# Side-chain swaps in an antibody Fv modelled against a DUF6894 family protein

The target was a DUF6894 family protein from an unclassified Paracoccus.

Target sequence, possibly a single domain: MPRYFFDIDDGTRLIEDDTGLDLPDSQSARRMAIAVLPPIARDVMPNGDRQCVSVLVRDARDAPVFRARLELVAEWLDRSAA

Starting Fv, with heavy (HC) and light (LC) chains each numbered sequentially: VH: EVQLVQSGPELKKPGASVKVSCKASGYTFTDYYMNWVRQAPGQGLEWMGWIDTKTGETTYADDFKGRFVFSLDTSVSTAYLQISSLKAEDTAVYYCERTPTPTNWGQGTLVTVSS VL: DIQVTQSPSSLSASVGDRVTITCITSTDELVYLNWYQQKPGKVPKLLISGATRLKPGVPSRFSGSGSGTDFTLTISSLQPEDVATYYCLQTTSDGSTFGQGTKVEIK

Co-folded model of the target and the binder:
């Protein structure tokens, strides 16, 4: 099974994955990457009106394979209400 | 501790062959690709290619398709670079490098080709 | 077919100067870019991974930026120990390519 590495960036720190996970194919890595974003967002959001959590999937060649992100954007529509 | 220890320097004549070894320790050898990098005297780094340590599948950069062969002995966690039909321009330091991050480099092996 | 253009090929600067080295890649698709430092007679040392991640033990005066095809290594205040040759390494699914290198000297 190919090994994939999942680097997480929550907007304040980047955690490079030094361990990796054996998965059958790149579609499995894509599904895993997408699936980890909501729990991370729950744990680190909200923190301000603009925040992003992203994942970069690399394979054992150190080649990027896939990336995904969740972005929170909040804004006042009436600036005097702020 | 991750270590990549390469074989010692080689002095060869044109037309000969050389086999450089790179012995890995401190990690699971088959979890990481092995890269080979050349640096001719006074020159920059050149990526030669990589080998998948699980399958033995190789990829060579265009300039290294032909006389350069990567191989493995996984029973002793060792990668090999073989260069056949040596030419004077093959004189260089050859490095092995483990990927992905964190990366580690072997100490380099000087191959000198002179008549 | 993958190409990396690194500039400048050499530079000379004073201690304390801001130094900028650039790499331009031939593709804007998924690129993983690393920066290496190599001092004479030494093996290359990884400074920055993934364009922006400073590696442990690397001084904070080093930083990386960029995305797509344009990438930059910056030394905010050049020090005597920063005399070295610097290389970018672009990695894609097709292979890796080093930039030509930038030799940094103190004038």
């Amino acid at each position: 099974m190919p090994r994939y590495f999942f680097d997480i960036d929550d907007g304040t720190r980047l955690i490079e994955d030094d361990t990796g996970l054996d998965l059958p194919d790149s579609q499995s890595a894509r599904r895993m990457a997408i699936a980890v974003l909501p729990p991370i967002a729950r744990d680190v959001m909200p923190n301000g009106d603009r925040q992003c959590v992203s994942v970069l999937v690399r394979d054992a060649r150190d080649a990027p394979v896939f990336r995904a992100r969740l972005e929170l954007v909040a804004e006042w529509l009436d600036r005097s209400a702020a | 501790e991750v270590q990549l220890v390469q074989s010692g320097p080689e002095l060869k004549k044109p037309g000969a062959s050389v086999k450089v070894s790179c012995k890995a320790s401190g990690y699971t050898f088959t979890d990481y690709y092995m890269n080979w990098v050349r640096q001719a005297p006074g020159q920059g780094l050149e990526w030669m290619g990589w080998i998948d340590t699980k399958t033995g599948e190789t990829t060579y950069a265009d300039d290294f398709k032909g006389r350069f062969v990567f191989s493995l002995d996984t029973s002793v966690s060792t990668a090999y670079l073989q260069i056949s039909s040596l030419k004077a321009e093959d004189t260089a330091v050859y490095y092995c490098e483990r990927t992905p991050t964190p990366t580690n480099w072997g100490q380099g092996t000087l191959v000198t080709v002179s008549s | 077919d993958i190409q990396v253009t690194q500039s400048p090929s050499s530079l000379s600067a004073s201690v304390g100067d801001r130094v900028t080295i650039t790499c331009i890649t031939s593709t804007d698709e998924l690129v993983y870019l690393n920066w290496y430092q190599q001092k004479p007679g030494k093996v290359p040392k990884l400074l920055i991974s993934g364009a922006t991640r400073l590696k442990p033990g690397v001084p904070s005066r080093f930083s990386g930026s960029g995305s797509g095809t344009d990438f930059t290594l910056t030394i905010s205040s050049l020090q005597p120990e920063d005399v070295a040759t610097y290389y970018c390494l672009q990695t894609t699914s097709d292979g890796s390519t080093f930039g030509q290198g930038t030799k940094v000297e103190i004038k």

All structures and binding changes described here are computational predictions, not experimental observations.

## Round 1: HC Y33->I and LC Y32->W

The swaps HC Y33->I in CDR-H1 and LC Y32->W in CDR-L1 together ranked worse than the start. Neither design could be placed reliably on the target, so no contacts explained the difference. The starting sequence remained the working design.

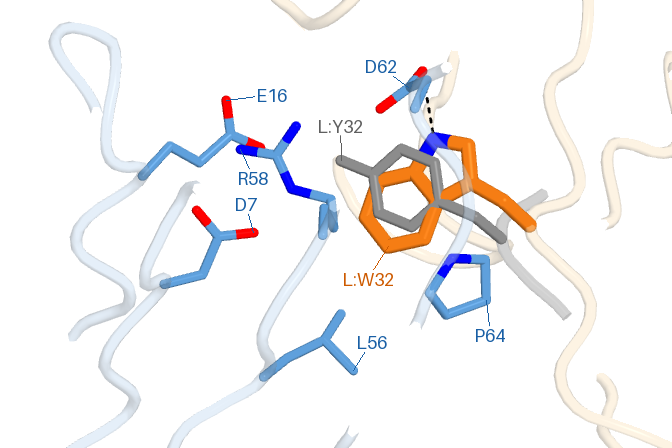
LC Y32->W near target E16, L56, R58 and P64, with the old side chain gray, the new one orange and target residues blue. The close-ups each come from a single predicted structure, whose polar contacts are dashed; only those that persist from model to model count as bonds in the text.

## Round 2: HC T99->P and LC L30->F

Combining HC T99->P in CDR-H3 with LC L30->F in CDR-L1 was predicted to improve binding. A credible pose emerged, with the proline against target loop residues R61 and D62 and the phenylalanine against target L56, P64 and R67. Proline may have stiffened its loop while the aromatic ring covered a largely nonpolar patch, but their contributions were not separated. Both entered the working design.

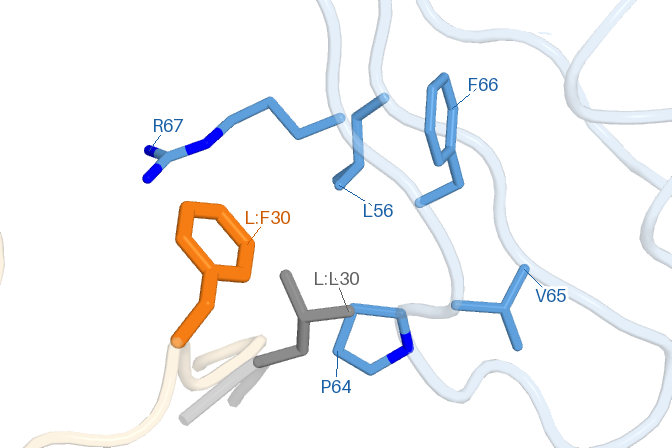
LC L30->F with target L56, P64 and R67.

## Round 3: LC F30->M and LC S93->R

With LC F30->M and the CDR-L3 swap LC S93->R, the Fv was expected to be a weaker binder. Its pose became uncertain. Flexible methionine may have covered target L56, P64 and R67 less well than the ring. Alternatively, arginine may have been repelled by target R61, with which the serine had formed a backbone hydrogen bond. Neither swap was kept.

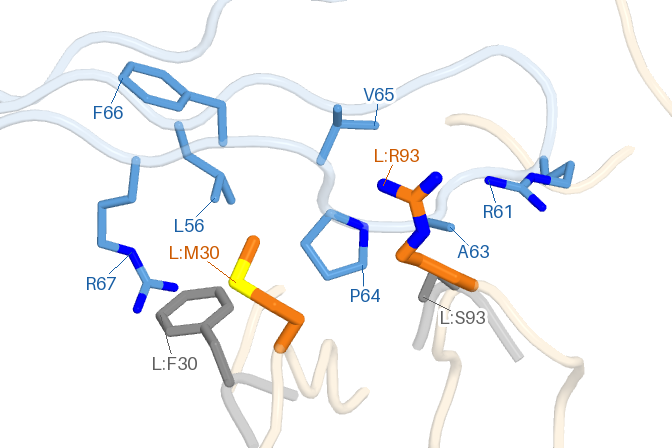
LC F30->M and LC S93->R with target L56, R61, P64 and R67.

## Round 4: LC Y32->D

LC Y32->D ranked far worse and was dropped. The tyrosine had hydrogen-bonded to target E16 and rested against target L56, R58, D62 and P64, whereas the variant had no dependable pose. Aspartate probably both removed that broad packing surface and brought negative charge near the two acidic residues.

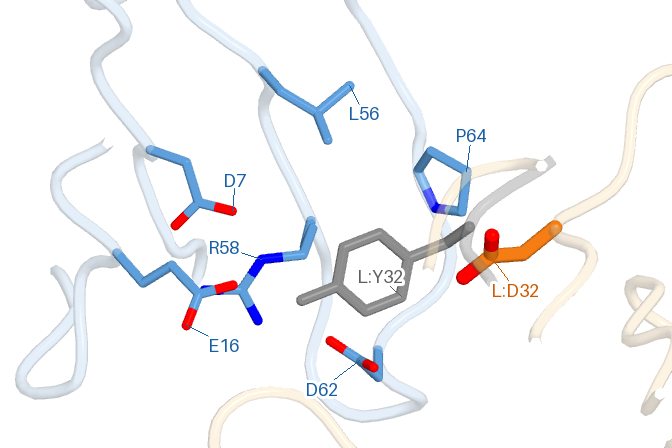
LC Y32->D with target E16, L56, R58, D62 and P64.

## Round 5: HC W50->K and LC T91->L

Pairing HC W50->K in CDR-H2 with LC T91->L in CDR-L3 was predicted to impair binding severely. The tryptophan had lain against target R61 and the threonine against target A63, but the variant could not be positioned with confidence. Lysine beside an arginine could be repulsive, and leucine could crowd the target loop. Both swaps were discarded.

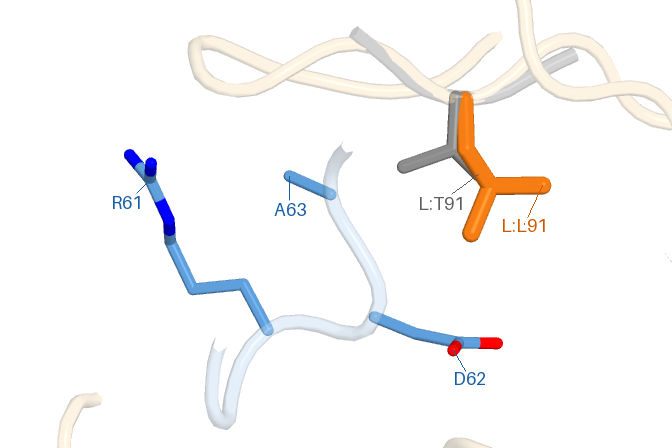
LC T91->L with target R61, D62 and A63, the variant laid onto the earlier design's pose.

## Round 6: LC G50->A and LC R53->A

The CDR-L2 swaps LC G50->A and LC R53->A left the ranking about the same. The glycine had made no consistent contact, while the arginine had leaned on target L14 and E16. Both alanines only grazed those residues, and a like-charge approach between HC D31 and target D22 disappeared. The arginine's packing therefore seemed dispensable, although compensation was possible. The working design was unchanged.

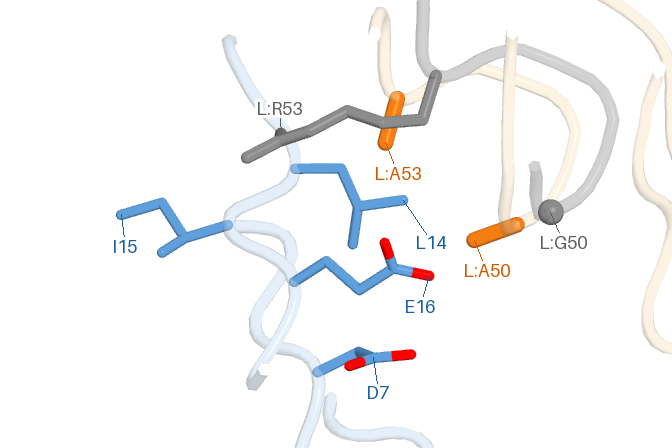
LC G50->A and LC R53->A with target D7, L14 and E16.

## Round 7: LC Y32->T and LC S49->G

The variant carrying LC Y32->T and the framework swap LC S49->G was predicted to bind more weakly, and was not retained. Both original residues had hydrogen-bonded to target E16, and no reliable pose remained without them. Threonine was probably too small to replace the tyrosine's packing, consistent with round 4, though losing the serine hydroxyl may also have mattered.

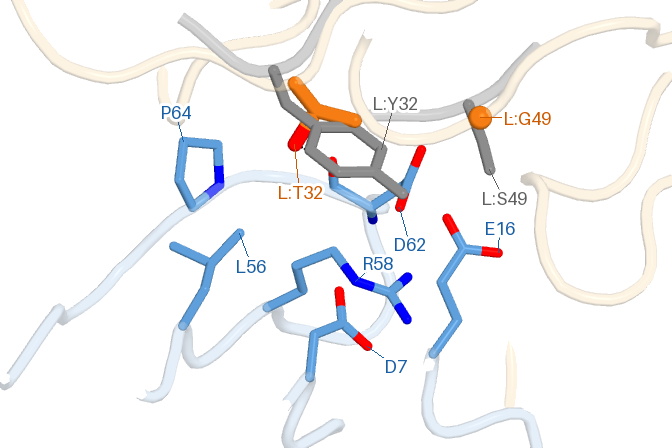
LC Y32->T and LC S49->G with target E16, L56, R58 and P64.

## Round 8: HC P100->H and LC K55->R

HC P100->H in CDR-H3 plus LC K55->R in CDR-L2 gave what was expected to be a stronger binder. Proline had touched only target D62. Histidine packed against target F5, R58, A60 and D62, and hydrogen-bonded to R58 and to the backbone of D59 and D62. The arginine preserved the lysine's salt bridge to target E16, and HC T101 gained a hydrogen bond to target D18.

A ring able to both pack and hydrogen-bond plausibly suited this mixed surface, although the histidine was not tested alone. Both swaps were carried forward.

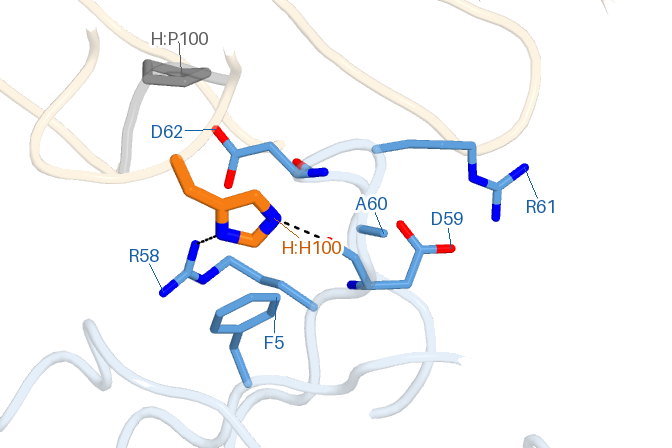
HC P100->H with target F5, R58, D59, A60 and D62.

## Round 9: LC S93->Y

LC S93->Y ranked worse, so serine stayed. The backbone hydrogen bond with target R61 persisted and the ring added no contact, leaving the decline unexplained. Together with round 3, the result suggested that large side chains were poorly suited here.

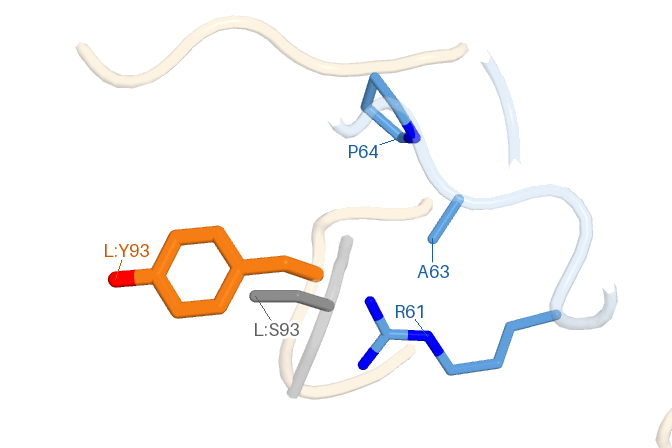
LC S93->Y with target R61, A63 and P64.

## Round 10: LC T91->M

LC T91->M made little difference to predicted binding and was not adopted. Methionine extended the contact from target A63 to R61 and D62, and HC K54 gained a salt bridge to target D22. However, HC H100 lost contact with target A60, HC T101 with target D18, and LC F30 with target L56. The gains and losses may have cancelled.

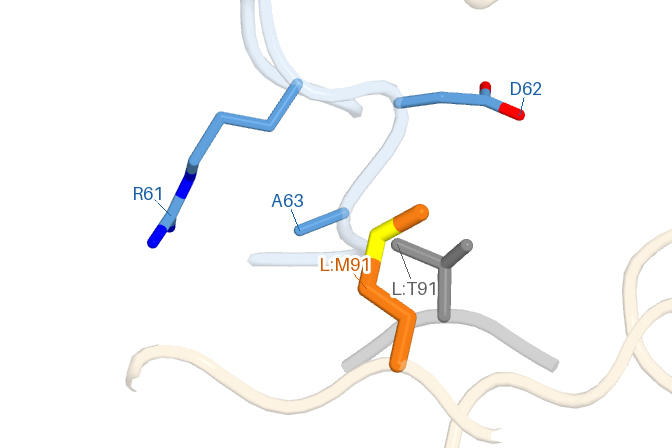
LC T91->M with target R61, D62 and A63.

## Round 11: HC P99->V and HC T101->I

Two CDR-H3 swaps, HC P99->V and HC T101->I, were together predicted to impair binding. Valine still touched target R61 and D62, and isoleucine still touched target E16 but could not hydrogen-bond to D18.

Elsewhere, HC Y33 lost its backbone hydrogen bond with target A60, and HC H100 lost its packing on target R58 and its bond to the D59 backbone. New contacts from HC H100 to the target D17 backbone and from LC T91 to target D62 apparently did not compensate for what looked like a shifted loop. The pair was rejected.

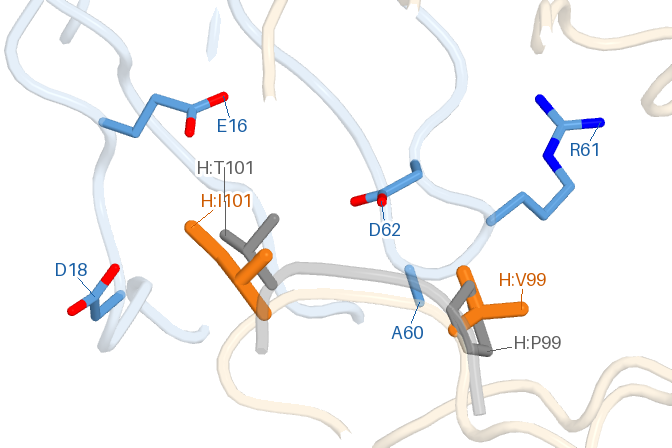
HC P99->V and HC T101->I with target E16, D18, R61 and D62.

## Round 12: HC P99->E and LC R53->N

With HC P99->E and LC R53->N, the design ranked worse and was set aside. No trustworthy pose was found. Glutamate may have loosened CDR-H3 or been repelled by target D62, which the proline had touched. Asparagine could not maintain the salt bridge that LC R53 now made with target E16, so either swap could have contributed.

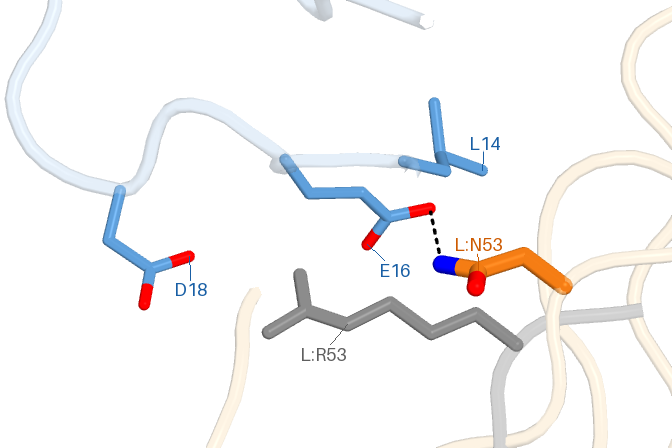
LC R53->N with target L14, E16 and D18.

## Round 13: HC D31->L and HC P99->V

The CDR-H1 swap HC D31->L, combined with HC P99->V, was expected to give a weaker binder. Leucine stayed against target R3 but gave up the salt bridge to it, while also removing an unfavorable approach to target D22. Valine again matched the proline's contacts. The lost charge pair or greater loop flexibility could account for the decline, and neither swap was kept.

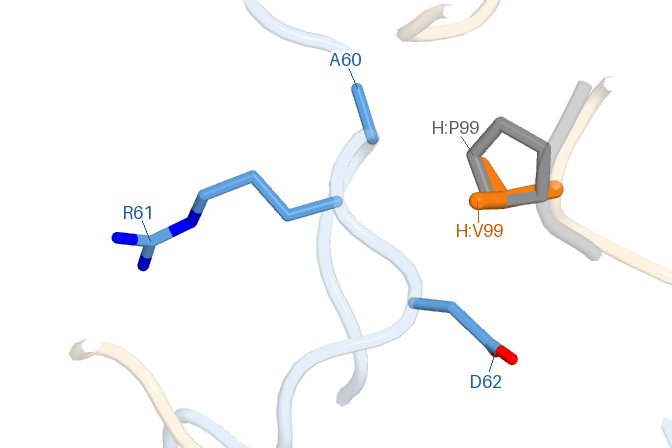
HC P99->V with target A60, R61 and D62.

## Round 14: HC K54->G

After HC K54->G in CDR-H2, the Fv was predicted to bind more weakly. Lysine had hydrogen-bonded to the backbone of target M1, whereas glycine made no lasting contact. A long polar side chain seemed necessary to reach the target's N-terminus, and lysine was retained.

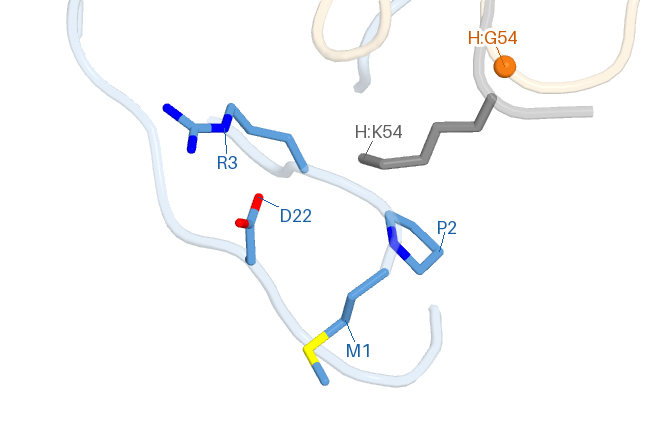
HC K54->G with target M1, R3 and D22.

## Round 15: LC R53->Q

LC R53->Q ranked about level with the working design, which stayed as it was. Glutamine remained against target E16 without the salt bridge, and HC H100 lost its packing on target R58. As in round 6, a positive charge at LC position 53 appeared optional, which pointed toward the HC swap as the likelier cause in round 12.

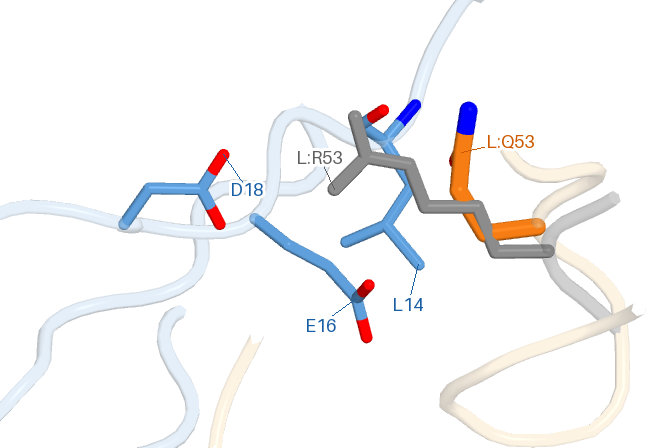
LC R53->Q with target L14, E16 and D18.

## Round 16: LC Y32->W

With LC Y32->W alone, the Fv was predicted to bind far more tightly. Tryptophan kept the packing on target L56, R58 and P64, and hydrogen-bonded to target D62 instead of E16. HC Y32 gained a hydrogen bond to the target D18 backbone, and HC K54 formed a salt bridge with target D22 while nearing the like-charged R3. The bonds from HC T101 to target D18 and from LC S49 to target E16 were lost.

The larger indole probably covered the patch more fully while offering its NH to the aspartate. In round 1, the accompanying HC Y33->I or the earlier background may have masked this benefit. The swap joined the working design.

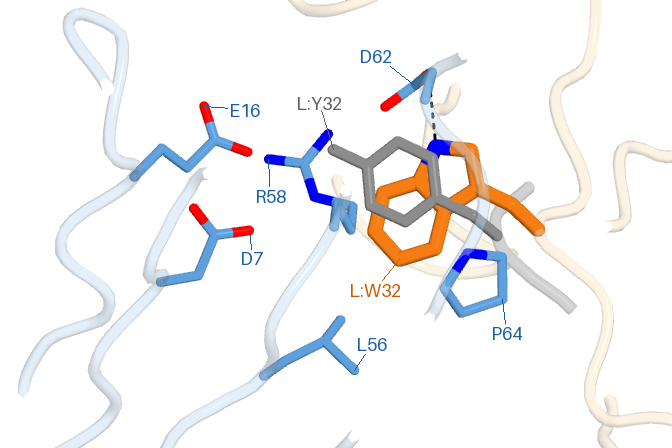
LC Y32->W with target E16, L56, R58, D62 and P64.

## Round 17: LC T91->L

On its own, LC T91->L ranked worse and was dropped. Leucine touched target D62 as well as A63, so added contact did not mean better predicted binding. Its branched, nonpolar bulk may have fitted less easily beside the aspartate than small threonine or flexible methionine, and may have contributed to the decline in round 5.

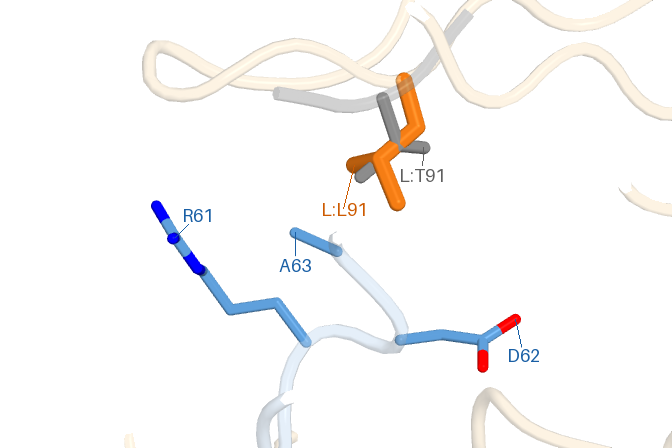
LC T91->L with target R61, D62 and A63.

## Round 18: HC Y33->F and HC K54->R

HC Y33->F with HC K54->R left predicted binding essentially unchanged. Phenylalanine preserved the packing on target A60 and R61 and the backbone hydrogen bond with A60, suggesting that the hydroxyl mattered little. Arginine kept the salt bridge to target D22 and the proximity to R3, and hydrogen-bonded to the M1 backbone where lysine had packed against that residue. Neither swap was adopted.

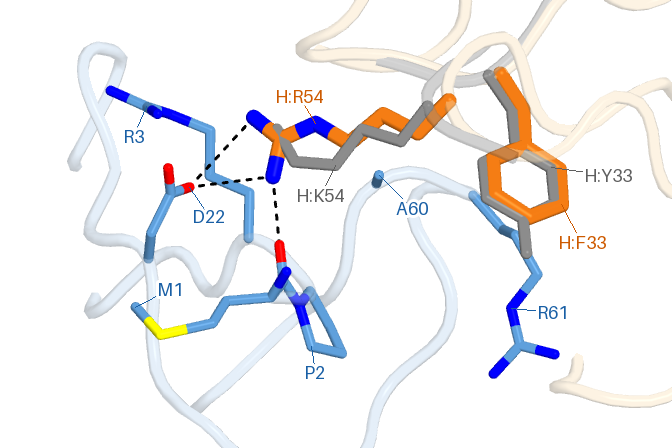
HC Y33->F and HC K54->R with target M1, R3, D22, A60 and R61.

## Final design and target preferences

The best design came from round 16 and carried HC T99->P, HC P100->H, LC L30->F, LC Y32->W and LC K55->R. It ranked far better than the start, with moderate confidence in its modelled interface.

Final sequence: VH: EVQLVQSGPELKKPGASVKVSCKASGYTFTDYYMNWVRQAPGQGLEWMGWIDTKTGETTYADDFKGRFVFSLDTSVSTAYLQISSLKAEDTAVYYCERPHTPTNWGQGTLVTVSS VL: DIQVTQSPSSLSASVGDRVTITCITSTDEFVWLNWYQQKPGKVPKLLISGATRLRPGVPSRFSGSGSGTDFTLTISSLQPEDVATYYCLQTTSDGSTFGQGTKVEIK

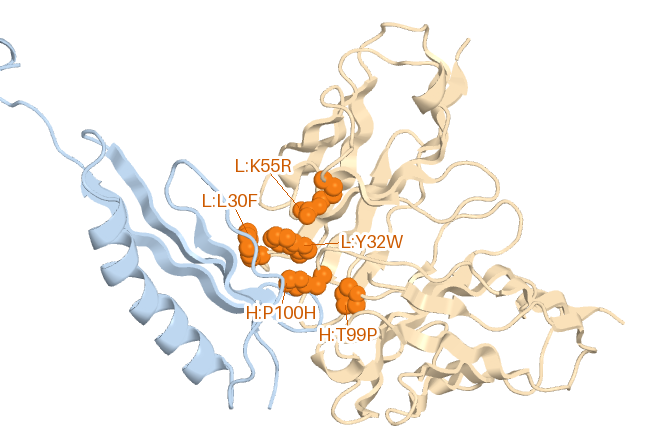
The whole final complex, with the target pale blue, the binder pale orange and side chains that differ from the start as orange spheres.

The predictions favored rings over the target's strand residues and its A60–P64 loop. The clearest preference was for a large aromatic at LC position 32, with tryptophan covering target L56, R58 and P64 and hydrogen-bonding to D62. Evidence from paired swaps also supported LC F30 against target P64 and R67, HC H100 against target F5, R58 and D62, and HC P99, HC W50 and an aromatic at HC position 33 around target R61.

Complementary charges surrounded this core, with HC D31 facing target R3, a long basic residue at HC position 54 reaching target M1 and D22, and LC R55 paired with target E16. LC position 53 tolerated neutral replacements before the tryptophan was introduced.

The predictions argued against small or acidic residues at LC position 32, glycine at HC position 54, leucine at LC position 91 and bulky residues at LC position 93. Every variant lacking the newly acquired HC P99 also ranked worse, though each carried a second swap. Beside target R61–A63, the small polar LC T91 and LC S93 remained the favored choices.